Edits to a helical minibinder against a MoaD/ThiS family protein

A phenylalanine on one of the target's strands is the landmark of this site, with two helices of the binder meeting over its ring. The target is a MoaD/ThiS family protein from an Anaerolineae bacterium, possibly just one domain of it, and the binder has 67 residues. All structures and binding outcomes here are computer predictions, not measurements.

Target sequence: MATVQLNGTLRGAAGLKVVQVDAASDATVADIIERLVVQLPVLTPEVLNDDGKLRSNIAIFRNGRNIRLLDNLQTPVTPDQTLDLFPKIGAYRVFGA

Starting binder: QSPRERRSNELLDEAVGLMNRLFVDKSVSERQKRRLMRRIIRLVKGMNEKDRRIAMFFYLEGAAEFQ

Co-folded model of the target and the binder:
């Protein structure tokens, strides 16, 4: 099981702070995101754009390191590692509409 | 996830929320910005190392993009 911490407005959308995601031992960040939105479909519009790709306003950290400094969506995630998902600064939806 | 890890994540979540006010909210006075910054620093002191790295990333990104 991989641990995904939901932060910012993602917590309110999901009603959860932490999600355990059933993923293979060789799963990538991409695999975990796919399983996360299947498990919690309410997160789909928060995390994915209309073409199914990760929204540009979502930051992802593996054990505190931004995946842009790693292998992006192909970054491997082991069961003892944690992903943190955040909306980027300025991307909170409440008064942006 | 240990109680310490959960506590640290709560501090991080609050700190990032305050950073949004600090950087994005145009109505915040200079006095209010100093107060927000002191609060953010206090929250960071309670975090574990992983969460401090995330907090620092958001602070630097916010400062570069909005300040």
């Amino acid at each position: 099981m991989a641990t995904v911490q939901l932060n910012g407005t993602l917590r309110g959308a999901a009603g959860l702070k932490v999600v355990q995601v059933d993923a293979a031992s060789d799963a990538t960040v991409a695999d975990i995101i796919e399983r996360l939105v299947v498990q919690l479909p309410v997160l789909t519009p928060e995390v994915l754009n209309d073409d199914g790709k990760l929204r540009s306003n979502i930051a992802i950290f593996r054990n505190g390191r931004n995946i842009r400094l790693l292998d992006n969506l192909q970054t491997p995630v082991t069961p003892d590692q944690t992903l943190d998902l955040f909306p980027k600064i300025g991307a909170y939806r409440v008064f942006g509409a | 996830q240990s109680p310490r890890e959960r506590r640290s994540n709560e501090l991080l979540d609050e700190a990032v929320g305050l950073m949004n006010r600090l950087f994005v909210d145009k109505s915040v006075s200079e006095r209010q910005k100093r107060r927000l910054m002191r609060r953010i620093i206090r929250l960071v002191k309670g975090m574990n190392e992983k969460d401090r790295r995330i907090a620092m990333f958001f602070y630097l990104e916010g400062a570069a993009e909005f300040q």

That phenylalanine is the target's Phe86, which forms a hydrophobic patch with Phe61 and Ile89. Around it lie the target's Arg11, Lys17, Arg68 and Asp84, and a loop running through Gly90. The binder covers this surface with its first and third helices. Each mutant carries one edit to the incumbent, meaning the best design so far, and is compared with it. Edited residues are always the binder's.

Consider K50D, in the third helix, where Lys50 lies against the target's Asn63 and Gly64 and forms a salt bridge with its Asp84. Predicted binding is far worse. The mutant finds no reliable binding position, so there are no new contacts to read. Repulsion is a likely factor, since the target's Asp84 already has the binder's Asp51 nearby.

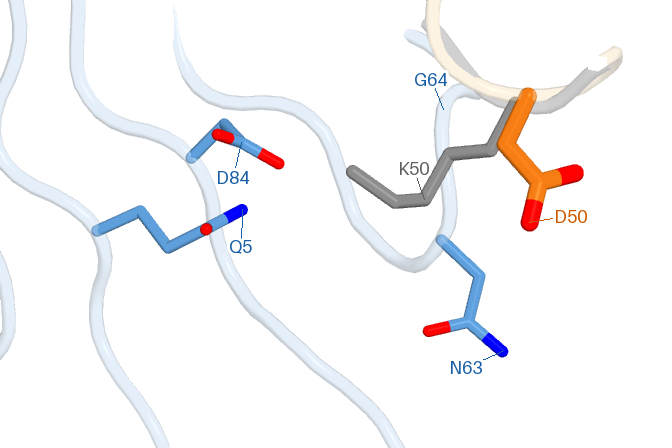
K50D laid onto the earlier design's pose near Asn63, Gly64 and Asp84, with the old side chain gray, the new one orange and target residues blue. Throughout, dashed lines are the polar contacts of just the one model drawn; the description keeps to bonds found in a majority of the models.

K50L replaces the same lysine, the partner of the target's Asp84, with an uncharged side chain. Following this edit, modelled binding is greatly reduced, again without a trustworthy pose. Repulsion alone therefore cannot explain both results, and I infer that the positive charge itself matters.

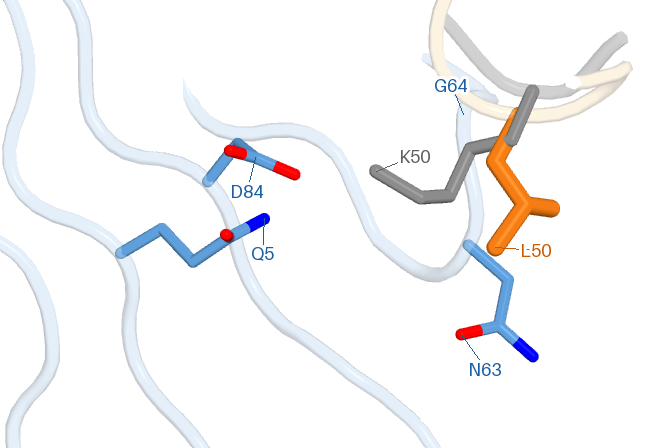
K50L beside the target's Asn63, Gly64 and Asp84.

F23I changes a first-helix ring that only grazes the target's Ile89. It yields a binder predicted to grip far less firmly. Ile23 just brushes the target's Arg93. Further along, the binder's Asn9 and Glu10 lose their bonds to the target's Arg11, although its Asp13 gains a salt bridge to Lys17. The ring's light contact hardly explains this, so it may help position the helix.

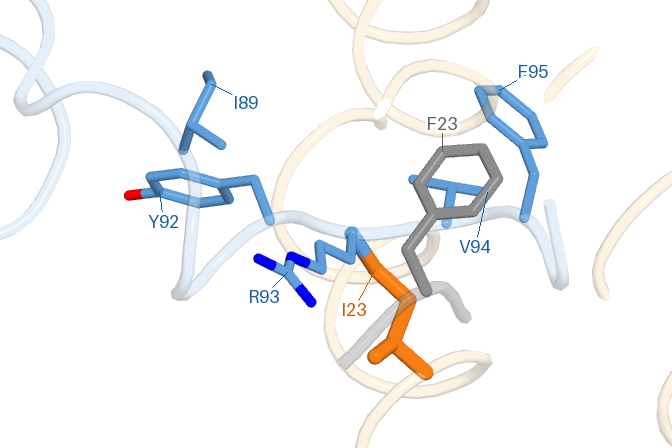
F23I with the target's Ile89, Tyr92 and Arg93.

F58M alters the middle of the third helix, where Phe58 touches the target's Ala59, Phe61, Phe86 and Ile89. The mutant is expected to associate more readily and becomes the incumbent. Met58 keeps all those neighbours except Ala59. Meanwhile the binder's Glu61 gains a salt bridge to the target's Arg68, and its Phe66 reaches Gly90. A flexible hydrophobic chain may let the helix settle better than a rigid ring does.

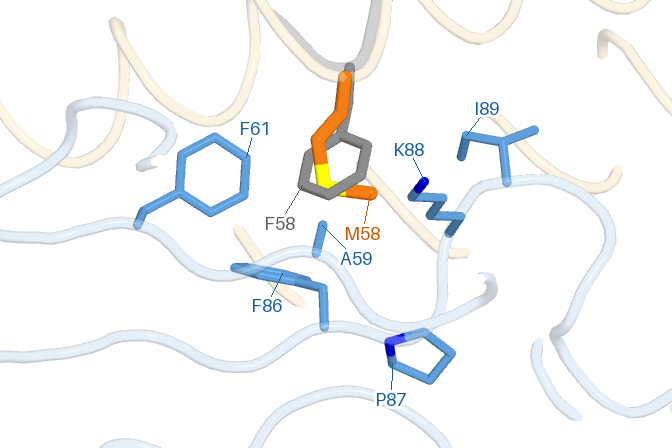
F58M among the target's Ala59, Phe61, Phe86 and Ile89.

Now take F57L, next door, where the incumbent's Phe57 rests on the target's Phe61, Asn66 and Leu69. This worsens predicted binding. Leu57 retains only Phe61, which suggests that it lacks the reach to cover this edge of the patch.

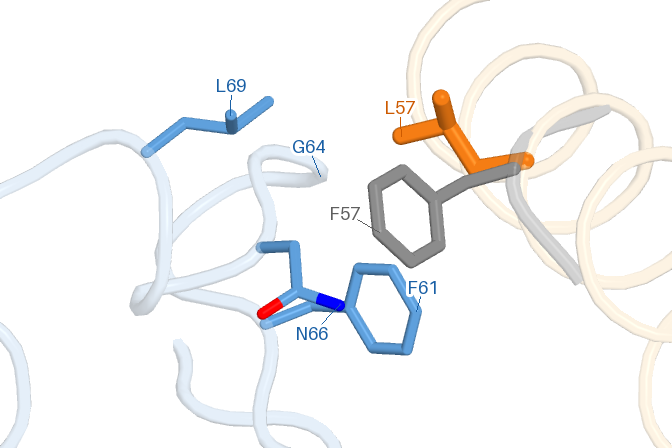
F57L near the target's Phe61, Asn66 and Leu69.

I54T puts a hydroxyl where Ile54 nestles among the target's Phe61, Gly64, Asp84 and Phe86. Computed binding is sharply reduced. Thr54 still meets both rings but loses Gly64 and Asp84, and the binder's Lys50 also leaves Gly64. Threonine is probably too small and too polar for this sheltered spot.

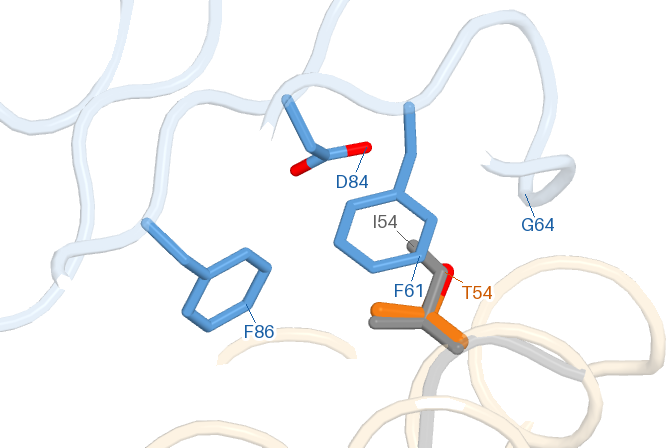
I54T among the target's Phe61, Gly64, Asp84 and Phe86.

V24H enlarges a first-helix residue that makes only glancing contact with the target's Ile89 and Gly90. The resulting binder is predicted to hold less firmly. His24 presses against both and hydrogen bonds to the Gly90 backbone, but the binder's Phe66 loses those same residues and its Val16 loses Tyr92. The new contacts seem to come at the expense of more useful ones.

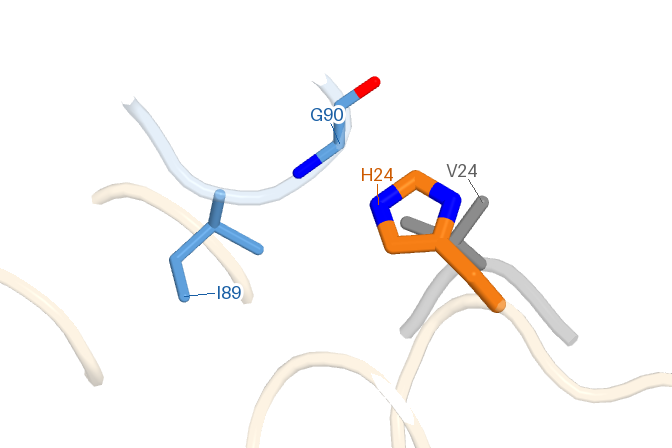
V24H beside the target's Ile89 and Gly90.

F57V returns to the ring spanning the target's Phe61, Asn66 and Leu69. The mutant is modelled as binding less readily. Like leucine, valine touches only Phe61, so hydrophobicity without breadth appears insufficient here.

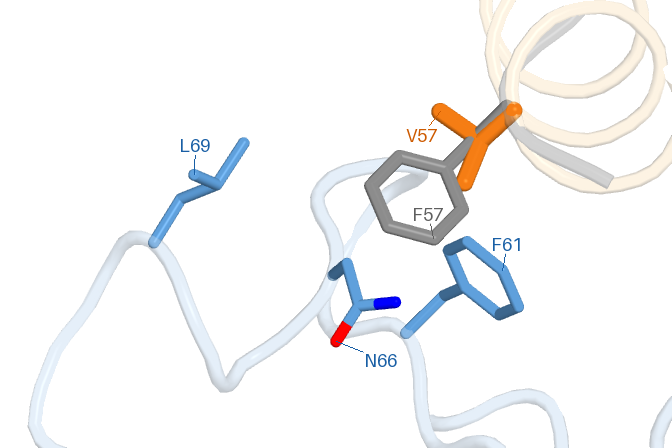
F57V with the target's Phe61, Asn66 and Leu69.

Consider Q1P, at the binder's N-terminus, where Gln1 hydrogen bonds to the target's Gln5. Predicted binding improves, and this mutant takes over as incumbent, with F58M retained. Pro1 gives up the hydrogen bond and sits against the target's Val18. A compact nonpolar contact may be worth more than an exposed hydrogen bond that competes with water.

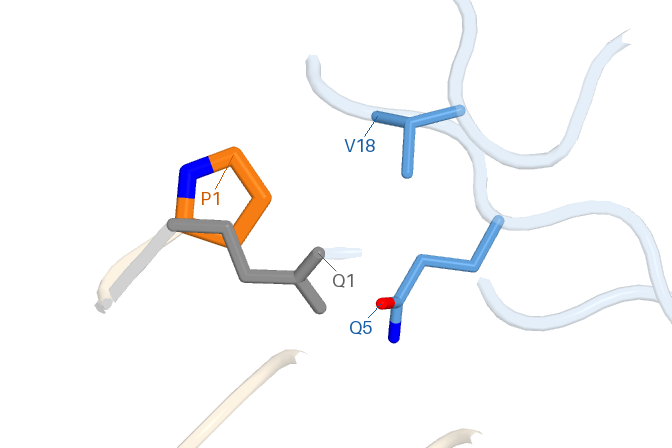
Q1P near the target's Gln5 and Val18.

E61L removes the charge from the binder's Glu61, which pairs with the target's Arg68. Modelled binding drops steeply. Leu61 has no lasting contact with the target, and on the other helix the binder's Glu10 loses its salt bridges to Arg11 and Lys17. A greasy side chain presumably suits the arginine's surroundings poorly, though the distant losses have no obvious cause.

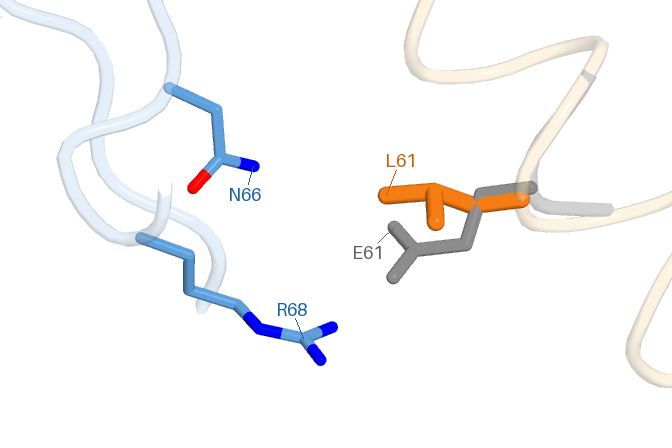
E61L beside the target's Asn66 and Arg68.

I54T comes up again, now with Pro1 in place and Ile54 still touching the target's Phe61, Gly64, Asp84 and Phe86. The predicted grip is far weaker. This time no dependable pose emerges, consistent with a need for hydrophobic bulk in either background.

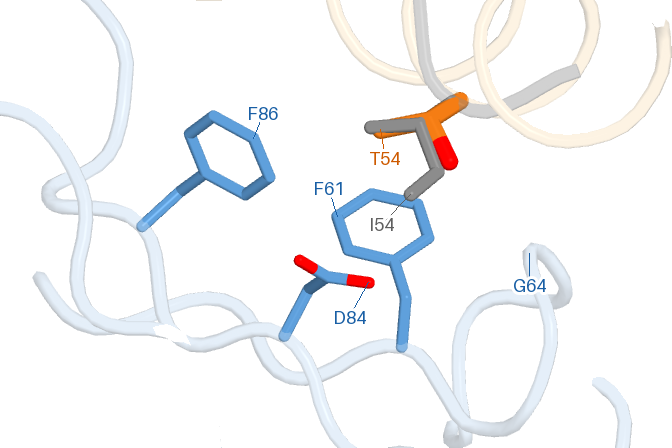
I54T in the Pro1 background, with the target's Phe61, Gly64, Asp84 and Phe86.

N20E changes a first-helix residue that touches the target's Ile89 and Tyr92 and hydrogen bonds to the backbone of Gly90. This mutant is expected to bind more readily and is the new incumbent, keeping Met58 and Pro1. Glu20 preserves the hydrogen bond and the Tyr92 contact, and leans on Gly90 instead of Ile89. A carboxylate is a good acceptor for a backbone NH, which may explain the gain. There is also a rearrangement further off, as the binder's Asn9 trades its bonds to the target's Asn7 and Arg11 for one to Lys17, and its Arg6 moves up against Lys17, close to the like-charged Arg11.

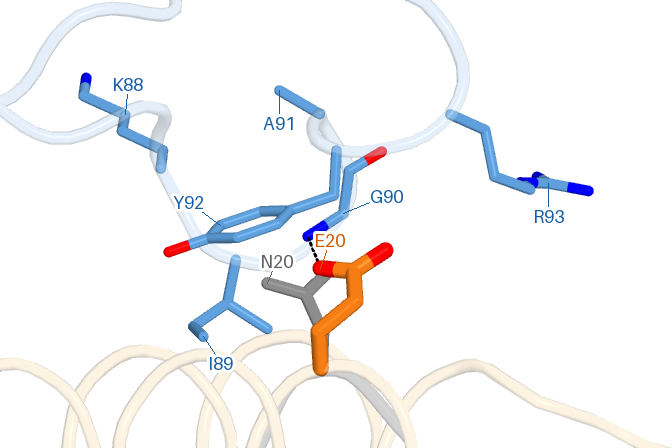
N20E along the target's Ile89, Gly90 and Tyr92.

Take E20L, which replaces that glutamate, bonded to the target's Gly90 and resting on Tyr92. Predicted binding is much worse. Leu20 touches Ile89 and Tyr92 but cannot make the hydrogen bond, and the binder's Glu61 moves from Arg68 to the target's Lys88 and the Ile89 backbone. Asparagine and glutamate both bond to Gly90, so that polar link is probably what leucine is missing.

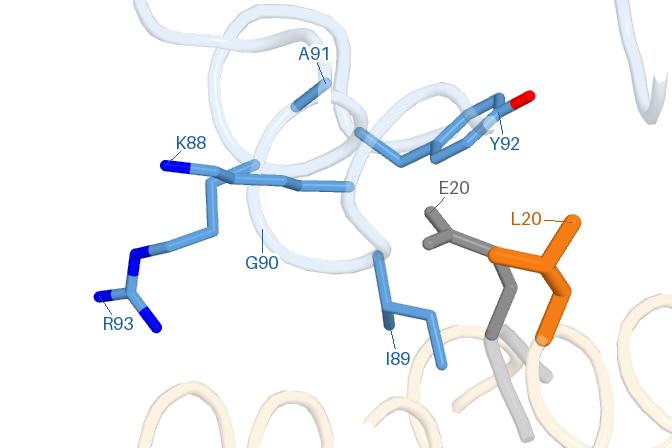
E20L along the target's Ile89, Gly90 and Tyr92.

D13Y swaps out an aspartate that touches the target's Asn7, hydrogen bonds to the Gly8 backbone and forms salt bridges with Arg11 and Lys17. Following the edit, computed binding is greatly reduced. Tyr13 lies against Asn7, Gly8 and Arg11 without any of those bonds. The binder's Asn9 and Glu10 pick up links to Arg11 and Lys17 respectively, but these apparently cannot replace a small acid seated in this positive corner.

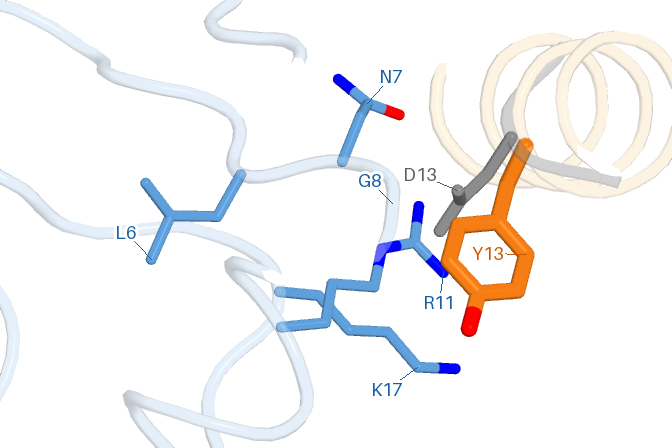
D13Y among the target's Asn7, Gly8, Arg11 and Lys17.

F66G strips the side chain from Phe66, which covers the target's Ile89 and Gly90 from the end of the third helix. The mutant is predicted to grip less firmly. Gly66 keeps no persistent contact, so the likely cost is lost cover over that loop, perhaps along with a floppier helix end.

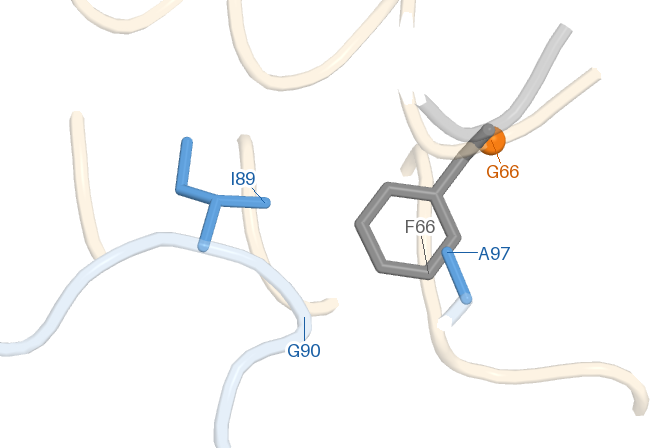
F66G near the target's Ile89 and Gly90.

L12F enlarges the first-helix leucine that sits on the target's Phe86. Association is expected to be far poorer, and the model cannot place the mutant with any certainty. With no contacts to inspect, my guess is that a second ring does not fit in this tight space.

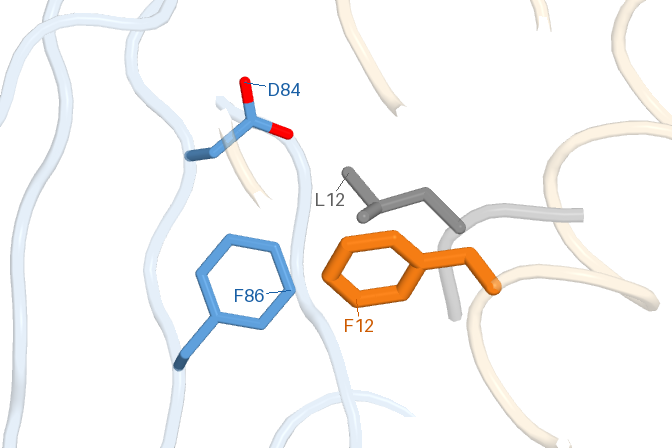
L12F beside the target's Asp84 and Phe86.

Consider F23T, at a ring that in the present incumbent rests properly on the target's Ile89. Predicted binding worsens greatly. Thr23 makes no sustained contact, and the binder's Arg6 leaves the target's Lys17. Both isoleucine and threonine disturb distant contacts, which fits a supporting role for the ring, though both are also branched near the backbone and less comfortable in a helix.

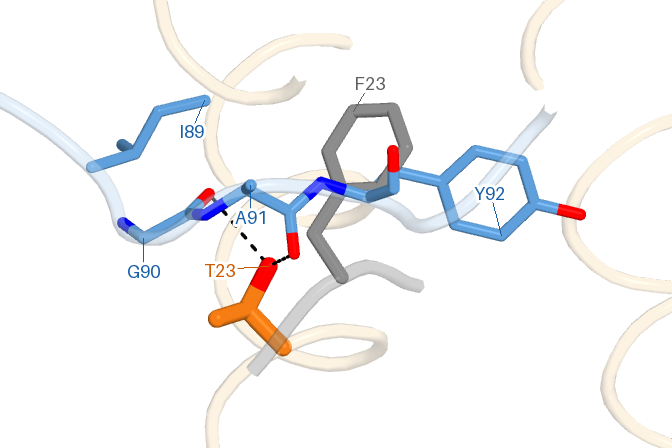
F23T near the target's Ile89, Gly90 and Tyr92.

M19V shortens a first-helix methionine that only skims the target's Ile89. Modelled binding is essentially unaltered, and the incumbent stays. Val19 gains a firmer contact with Ile89 while the binder's Phe23 loses its own, so the changes may simply cancel.

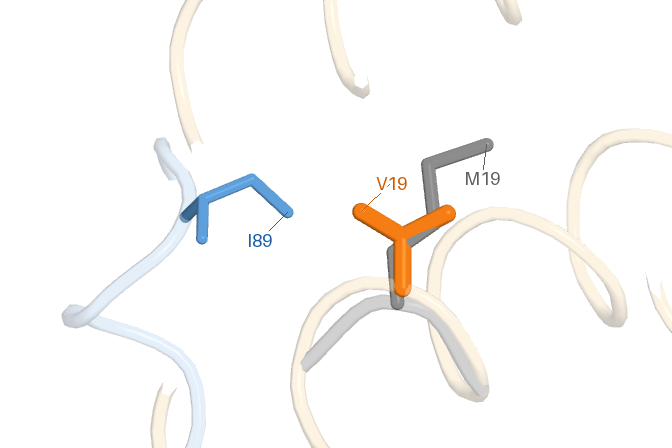
M19V beside the target's Ile89.

E61D shortens the binder's Glu61, the salt-bridge partner of the target's Arg68, while keeping its charge. The predicted grip is about as firm, so the incumbent again stands. Asp61 only just reaches Arg68. Set beside the leucine result, this suggests that an acidic or at least polar residue matters more here than a fully formed salt bridge.

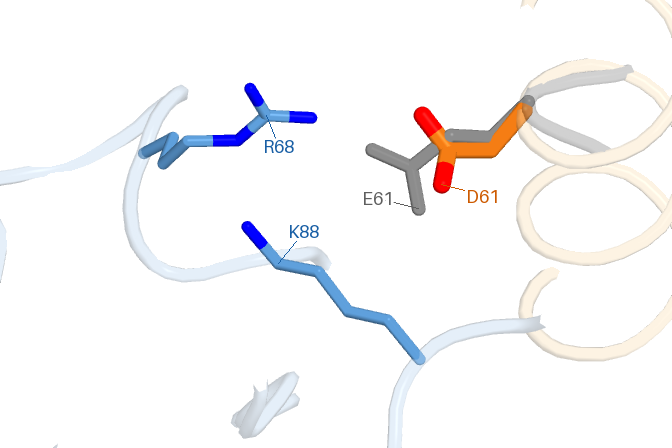
E61D with the target's Arg68 and Lys88.

The best design overall carries Q1P, F58M and N20E. It is predicted to bind far better than the starting design, and its interface is modelled with confidence.

Final binder: PSPRERRSNELLDEAVGLMERLFVDKSVSERQKRRLMRRIIRLVKGMNEKDRRIAMFMYLEGAAEFQ

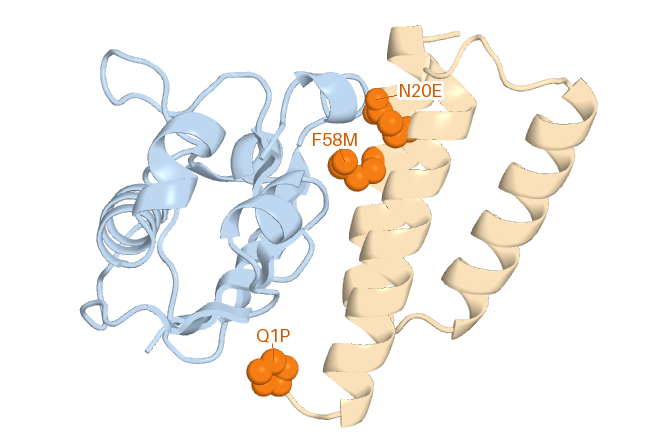
The whole final complex, with the target pale blue, the binder pale orange and the side chains that differ from the start as orange spheres.

For this target, the predictions favor a closely fitted hydrophobic centre. Over the target's Phe61 and Phe86, that means leucine rather than a ring at binder position 12, isoleucine at 54, a flexible methionine at 58 and a broad aromatic at 57. Near the target's Ile89, they favor phenylalanines at 23 and 66, while 19 accepts methionine or valine. At the N-terminus, they prefer proline against the target's Val18.

Around that centre, they favor matched polar partners: the binder's Asp13 for the target's Arg11 and Lys17, Lys50 for Asp84, Glu20 for the Gly90 backbone, and either acid at 61 near Arg68. They disfavor hydrophobic replacements at those polar positions, an acid at 50, threonine at 54, smaller residues in place of the rings at 23, 57 and 66, and a histidine at 24 crowding the Gly90 loop.